# Side-chain requirements of a minibinder against a bacterial cyclic nucleotide-binding protein

The binder covers a largely helical surface of its target, a bacterial cyclic nucleotide-binding domain-containing protein. A long, leucine-rich helix runs beside a patch of methionine, leucine and phenylalanine, with charged residues along the margins. The 86-residue starting design meets this surface mainly through its second and third helices.

Target sequence: MSEAGKIITRICQPEEVIFRQGDAGRHLYLILSGLVEIYKTIDGNRQSISRFGSGEIFGEMGELTNEPRCATATAIEEPRLILVDEYIFHNALGNNKLPILKPLTRQLVQRLQETEALLQESRHRVSQLEQQLTASRSLRSDDGRRSGR

Starting binder sequence: SEEEKKKERKKIAEEIGEKVEELFEKGEMNAEKAFKLLDGVADKVDYYGEKGNEEKYEENMELFKQLLKVYAKQTKKLEKEAKKLQ

The predicted pose of the binder on its target:
């Protein structure tokens, strides 16, 4: 439990669970050192999503979207973490005391970019399938009238 | 009062966030433009924090926080849409 306005450093042991998928917690974490793995459990199967190291952040989506944790975060290499609450974010980060604004910007926008690309690819595939169906119908309909000229 | 100033900064940041959401809906905003905007706001937060300009620091920090929320919401919206197509 963090107290507003205090910097709380948490040192985790390997395999220690930092938060679980579905938890109500919304604070984000800054990694000072070590490694954290993010995974989801889907139909009982653990699916690794990302690993984050020193200078990186995690747990931001729940805070930003006001939703439960969408994934589980676990420690790998005895990470040292700062719990970033509203007060710490407001007062420590903006004065370059904790250099998190740029990593947060980079990581969030990278996720947006990857999602935009995924959506575009999905839409393109749908369009290709629709064109293939139309071409198949035209070829079947116009087979005797097609000119190779 | 300080409480009134805080509410006004939040209101202004929320209004800017809504305009950015509209730009996403119109296809006039994308990840590259979103980065330039947010990165620029982060630079201003750092600059005014270092200069001791509390009013400008507060304005840009509130905007930074609001834009983060807008971008996270946009990402979730697009993830949901992409998942429906798969």
């Amino acid at each position: 439990m963090s107290e507003a306005g205090k910097i709380i450093t948490r040192i985790c042991q390997p395999e220690e669970v930092i938060f679980r998928q579905g938890d109500a917690g919304r604070h984000l974490y800054l990694i000072l050192s070590g490694l954290v793995e993010i995974y989801k459990t889907i139909d009982g199967n653990r699916q690794s999503i990302s690993r984050f190291g020193s200078g990186e952040i995690f747990g931001e989506m729940g805070e930003l979207t006001n939703e439960p944790r969408c994934a589980t975060a676990t420690a790998i290499e005895e990470p040292r973490l700062i719990l970033v609450d509203e007060y710490i974010f407001h007062n420590a980060l903006g004065n370059n005391k904790l250099p998190i604004l740029k990593p947060l910007t980079r990581q969030l926008v990278q996720r947006l970019q990857e999602t935009e690309a995924l959506l575009q690819e999905s839409r393109h595939r749908v369009s290709q399938l629709e064109q293939q169906l139309t071409a198949s119908r035209s070829l079947r309909s116009d087979d005797g009238r097609r000119s190779g000229r | 009062s300080e409480e009134e100033k805080k509410k006004e900064r939040k209101k202004i940041a929320e209004e800017i966030g809504e305009k950015v959401e509209e730009l996403f809906e119109k296809g006039e905003m994308n990840a590259e433009k979103a980065f330039k905007l947010l990165d620029g706001v982060a630079d201003k937060v750092d600059y005014y924090g270092e200069k001791g300009n509390e009013e400008k620091y507060e304005e840009n920090m509130e905007l930074f926080k609001q834009l983060l929320k807008v971008y996270a919401k946009q990402t979730k919206k697009l993830e949901k849409e992409a998942k429906k197509l798969q």

All structures and effects on binding described here are computed predictions, with no laboratory measurement behind them. Each variant is made from, and compared with, the best design so far, called the parent. Mutations are always in the binder, and the residues they contact belong to the target.

## 1. A31L + D43W + D46N

In the binder's second helix, A31 rests against target L112 and Q113 and makes a backbone hydrogen bond to E116. D43 forms a salt bridge with target K102, while D46 only grazes L93 and L101. Mutating all three sharply decreases predicted affinity.

The binder adopts another pose, with L31 and W43 lacking stable partners and N46 meeting target K6 and I7. Crowding at position 31 or loss of the salt bridge may be responsible.

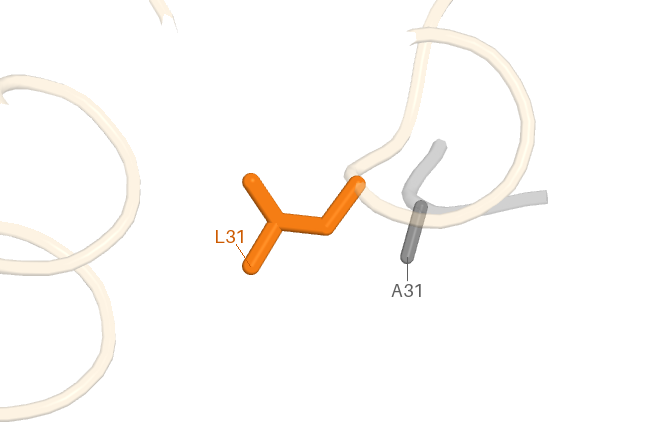
A31L, with the old binder overlaid on the new pose, the old side chain gray and the new orange; target residues, blue in other close-ups, are too distant to draw. Only one of the repeated predictions is pictured each time, with dashes for its possible hydrogen bonds; the text goes by what most predictions agree on, which may be fewer bonds.

## 2. K65Y + L85N

In the third helix, K65 pairs with target E86, touches F89 and hydrogen-bonds to H90; L85 lies against S122 and R123. The variant is far more likely to bind, by the model, and becomes the parent.

Y65 contacts target L64, E86, F89 and H90 and hydrogen-bonds to E63, whereas N85 makes only faint contact. Binder E62 also gains a hydrogen bond to target H90. Tyrosine, offering a broad ring and a polar tip to a mixed surface, is the likelier contributor, although neither mutation is tested alone.

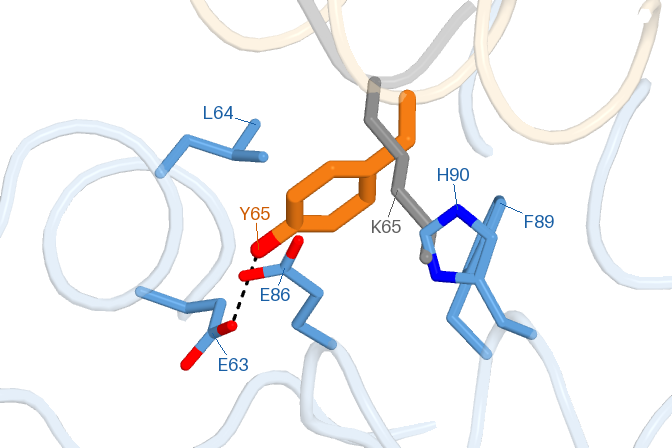
K65Y among target E63, L64, E86, F89 and H90.

## 3. A31L + E62A + K76L

A31 sits against the long target helix, E62 hydrogen-bonds to H90, and K76 touches target M61 and pairs with E67. Predicted affinity decreases greatly when they are replaced.

The model cannot place this binder reliably, so its contacts cannot be read. A31L is shared with variant 1, which suggests that leucine is too large for this close approach.

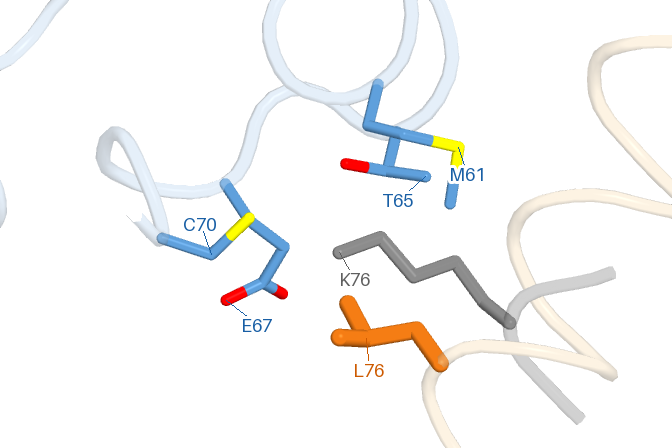
K76L beside target M61, T65, E67 and C70.

## 4. L38T + E79V + E81A

L38 touches target T105. E79 and E81 form salt bridges with R111 and R123 while resting on T115 and L119, respectively. By the model, this variant is much less likely to bind.

T38 and A81 keep their packing partners, but both bridges vanish and V79 scarcely reaches T115. Binder T75 also loses target M61 and L112. A cumulative loosening of the third helix is a plausible cause.

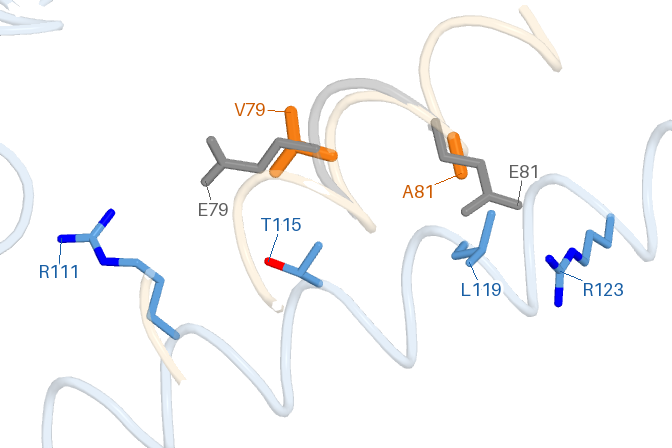
E81A and E79V with target R111, T115, L119 and R123.

## 5. A31R + A72I

Two alanines are enlarged: A31, facing target L112 and Q113, and A72, facing target M61 and L64. The result is a large decrease in predicted affinity.

No dependable pose emerges. Alanine lets helices approach closely, so either larger side chain could hold the proteins apart.

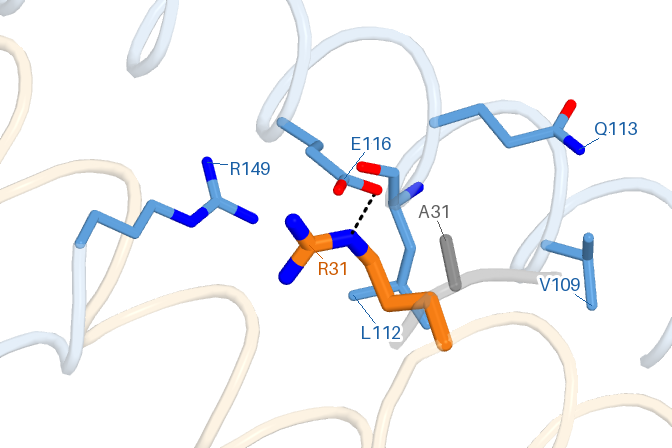
A31R near target V109, L112, Q113 and E116.

## 6. K76R + E79L

K76 pairs with target E67 but lies near the like charge of R111, the salt-bridge partner of binder E79. Predicted affinity is essentially unchanged, and the parent is retained.

R76 preserves the bridge to E67, and L79 still rests on T115. Binder L78 and A82 gain contacts with target L119 and L118. The R111 bridge appears dispensable, at least when nonpolar packing takes its place.

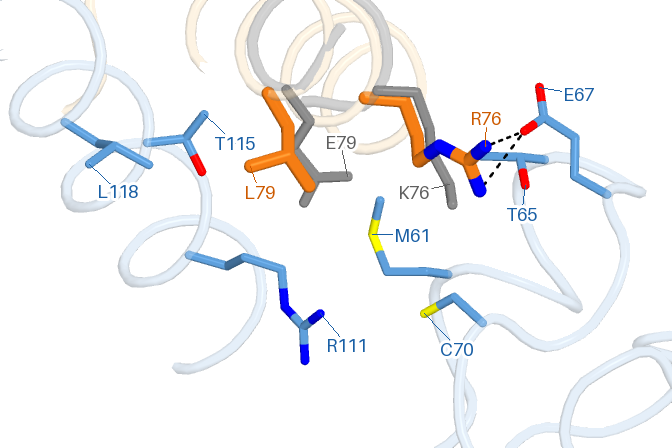
K76R and E79L with target M61, E67, R111, T115 and L118.

## 7. A42W + K76R

A42 lies against target L101 and K102, and K76 against M61 and E67. This pair of mutations makes binding far less likely, by the model.

W42 keeps the same neighbours, but binder D39 and D43 lose their salt bridges to K102, and binder V45 leaves L101. Because K76R is tolerated in variant 6, the bulky tryptophan is the probable cause.

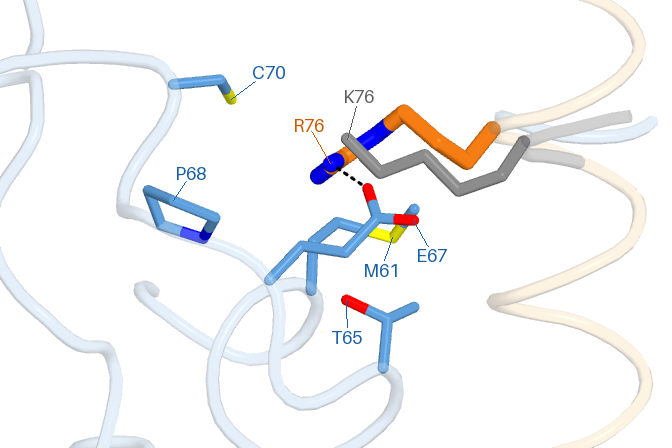
K76R beside target M61, T65, E67, P68 and C70.

## 8. M61L + K76L + A82V

Binder M61 touches target F89 and L101, K76 sits near E67 and R111, and A82 touches L119. Predicted affinity increases, and all three mutations pass into the new parent.

L61 retains only F89, L76 lies against target T65 and E67, and V82 reaches both L118 and L119. Wider nonpolar coverage and relief of the repulsion from R111 may outweigh the lost E67 salt bridge, though the contributions cannot be separated.

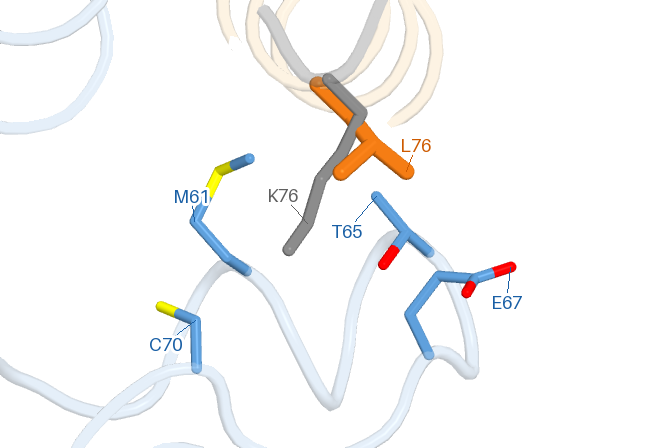
K76L with target M61, T65, E67 and C70.

## 9. A72L + T75Y + N85S

A72 faces target M61 and L64, and T75 fits among M61, R111 and L112. In this parent, N85 hydrogen-bonds to target S122 and touches V126. Predicted affinity decreases steeply.

The binder's placement is too uncertain to assign contacts. Enlarging two residues one helical turn apart plausibly overfills the space around target M61.

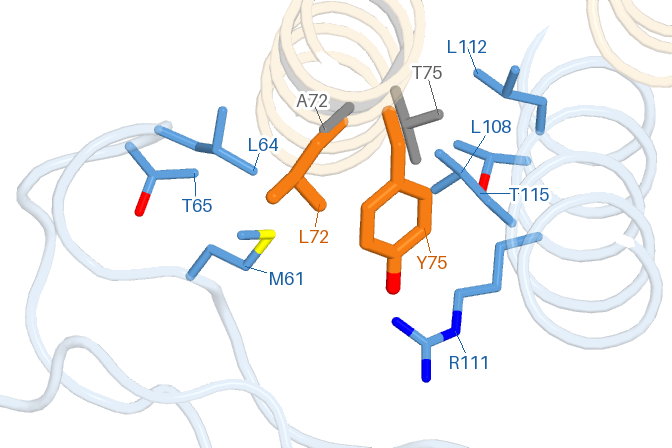
T75Y and A72L among target M61, L64, L108, R111 and L112.

## 10. Y71T + A72I + L76Q

Y71 covers target L108 and V109, A72 meets M61 and L64, and L76 meets T65 and E67. The model finds this variant much less likely to bind.

T71 loses both of the ring's partners, I72 presses additionally on target E60, T65 and L108, and Q76 shifts to M61. Binder Y65 loses its hydrogen bond to E63. Bulk seems to be removed where it is useful and added where room is scarce.

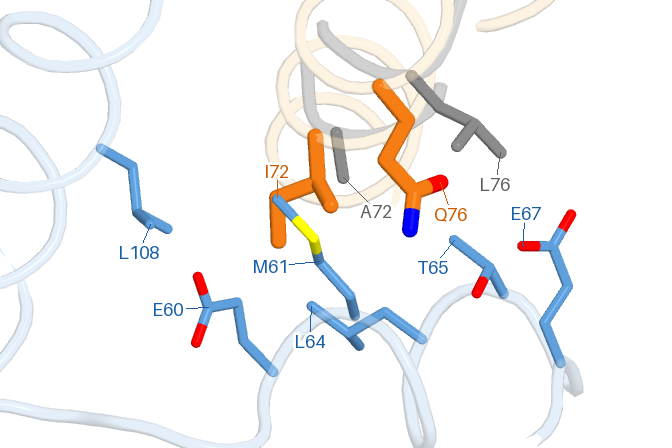
A72I and L76Q with target E60, M61, L64, T65, E67 and L108.

## 11. F24S + L68R

F24, in the first helix, touches target L112, while L68 sits among L64, L104 and L108. A large decrease in predicted affinity follows their mutation.

S24 has no lasting contact. R68 reaches target E63 to form a salt bridge but remains surrounded by leucines. Burying a charge probably costs more than that bridge returns, and the missing phenylalanine may add to the penalty.

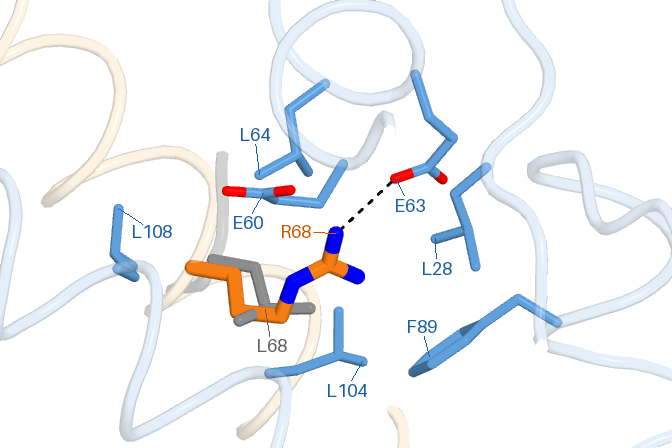
L68R among target E63, L64, F89, L104 and L108.

## 12. F35L + E62L

F35 spans target T105 and V109; E62 hydrogen-bonds to H90, close to the like-charged E86. The variant is about as likely to bind as the parent, by the model, and is not carried forward.

L35 keeps V109, L62 rests on H90, and binder K69 gains a salt bridge with target E86. Better charge pairing may offset the lost hydrogen bond and packing.

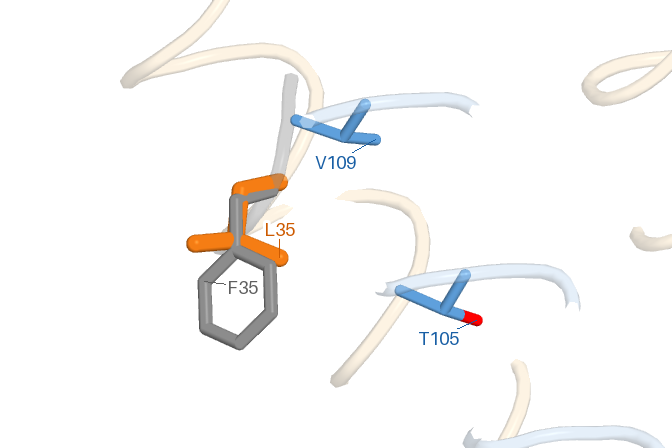
F35L against target T105 and V109.

## 13. F64Y + L68V + K69S

F64 occupies a nonpolar patch of target F89, L101 and L104. L68 contacts the neighbouring leucines, and K69 touches target L64. Here predicted affinity decreases.

Y64 keeps its partners and adds hydrogen bonds to T105 and the L101 backbone. V68 also keeps its partners, while S69 almost loses contact. The new bonds may not repay the cost of stripping water from the hydroxyl, although the two shortened side chains could also matter.

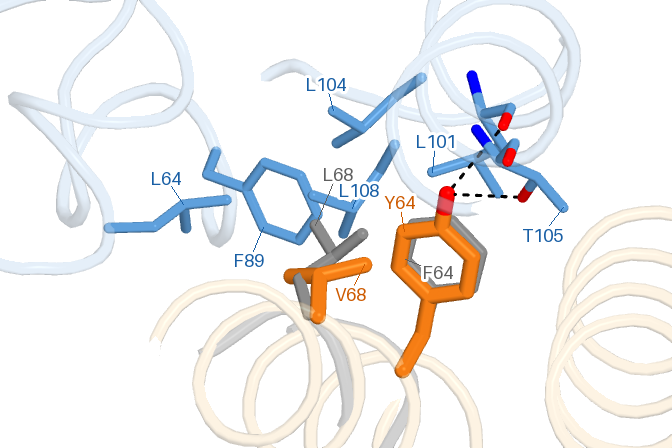
F64Y and L68V with target L64, F89, L101, L104, T105 and L108.

## 14. E18K + L68A

E18 has no stable contact with the target, whereas L68 touches L64, L104 and L108. Predicted affinity stays about level, leaving the parent in place.

K18 remains outside the interface, and A68 retains only L64. Binder A31 loses its contacts with L112 and E116, while binder L61 gains L101. The contacts do not readily explain this tolerance, but position 68 appears to accept shrinkage better than charge.

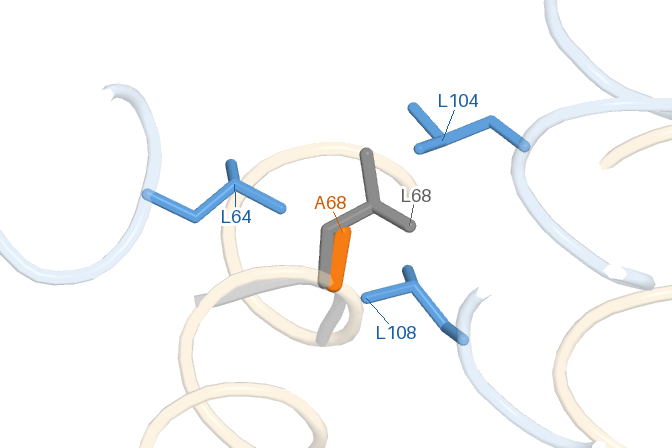
L68A facing target L64, L104 and L108.

## 15. F64I + L76Y + E79D

F64 contacts target F89, L101 and L104; L76 contacts T65 and E67; E79 engages R111 and T115. With these mutations, binding is less likely by the model.

I64 keeps only L101, and D79 loses the salt bridge and most of its contact with T115. Y76 hydrogen-bonds to E67, which apparently cannot compensate for the thinner packing.

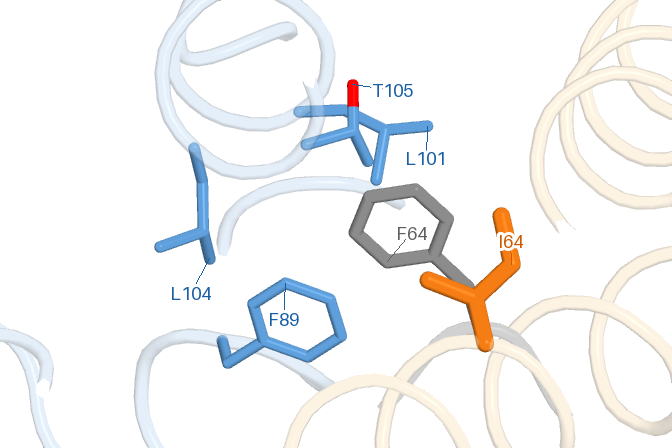
F64I beside target F89, L101, L104 and T105.

## 16. A31G + L38P + E81S

A31 lies against target L112 and Q113, L38 touches T105, and E81 rests on L119 and pairs with R123. There is no appreciable change in predicted affinity, so the parent stands.

G31 makes backbone hydrogen bonds to Q113 and E116, consistent with a preference for small residues here. S81 keeps L119 without the salt bridge. P38 still touches T105, although proline usually strains a helix and its tolerance deserves caution.

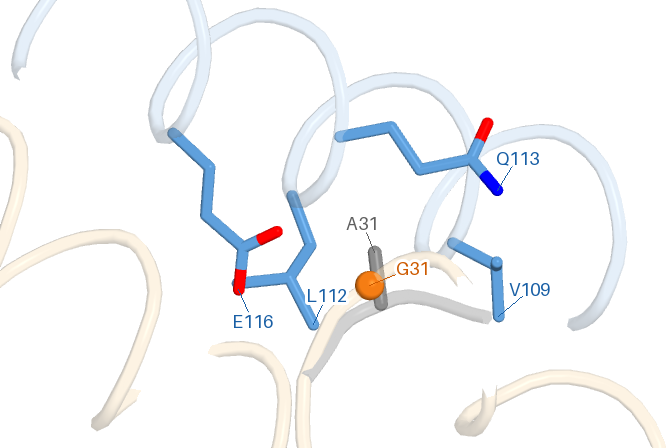
A31G with target V109, L112, Q113 and E116.

## 17. A42V + A72I

Branched side chains replace A42, beside target L101 and K102, and A72, beside target M61 and L64. Predicted affinity decreases by a wide margin.

V42 retains its partners and I72 adds target E60 and L108, but binder L76 moves from T65 and E67 to M61. Every variant that enlarges either alanine fares poorly, so the added contacts probably reflect crowding.

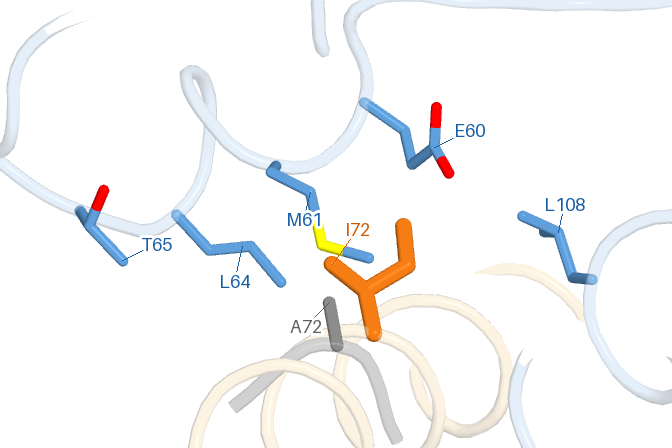
A72I among target E60, M61, L64, T65 and L108.

## 18. L38Q + L61F

L38 touches target T105, and L61 touches F89. According to the model, the variant is less likely to bind.

Q38 keeps T105, while F61 extends to target H90 and L93. Meanwhile binder E62 loses H90 and binder F64 loses F89, suggesting that the new ring gains its contacts by displacing its neighbours.

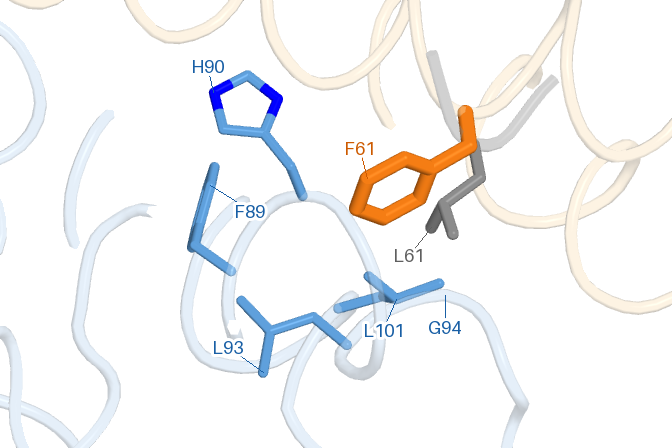
L61F near target F89, H90, L93, G94 and L101.

## The resulting design and what the target favors

The best design is variant 8, which carries M61L + K65Y + K76L + A82V + L85N. Its predicted affinity is far above that of the starting design, and its interface is modelled with confidence.

Final binder sequence: SEEEKKKERKKIAEEIGEKVEELFEKGEMNAEKAFKLLDGVADKVDYYGEKGNEEKYEENLELFYQLLKVYAKQTLKLEKEVKKNQ

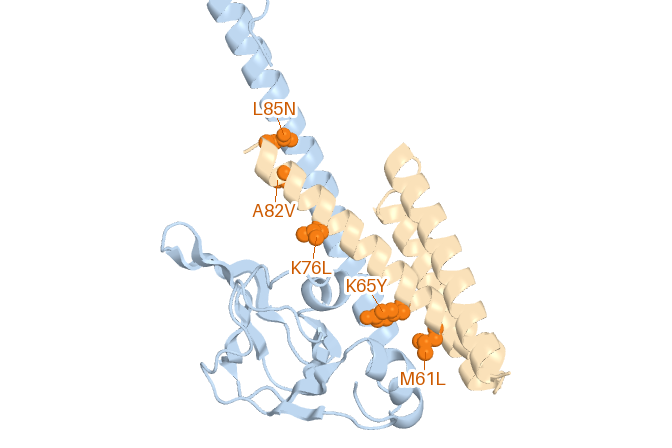
The final complex, with the target pale blue, the binder pale orange and side chains that differ from the start as orange spheres.

The predictions favor a largely nonpolar third helix with aromatic residues at its centre. Binder F64 covers target F89, L101 and L104; binder Y65 lies against F89 and H90 while hydrogen-bonding to E63; and binder Y71 covers L108 and V109. Medium-sized nonpolar residues suit binder positions 61, 76 and 82. On the second helix, acidic residues at 39 and 43 pair with target K102. The salt bridges from binder positions 79 and 81 appear replaceable, although 79 seems to need enough length to rest on target T115.

The predictions also favor small residues where the proteins approach closely: alanine or glycine at binder position 31, and alanine at 42 and 72. Since every variant combines mutations, these preferences remain inferences. They argue against bulk at those three positions, a buried charge at 68, and replacing the phenylalanine at 64, even when the substitute makes additional contacts.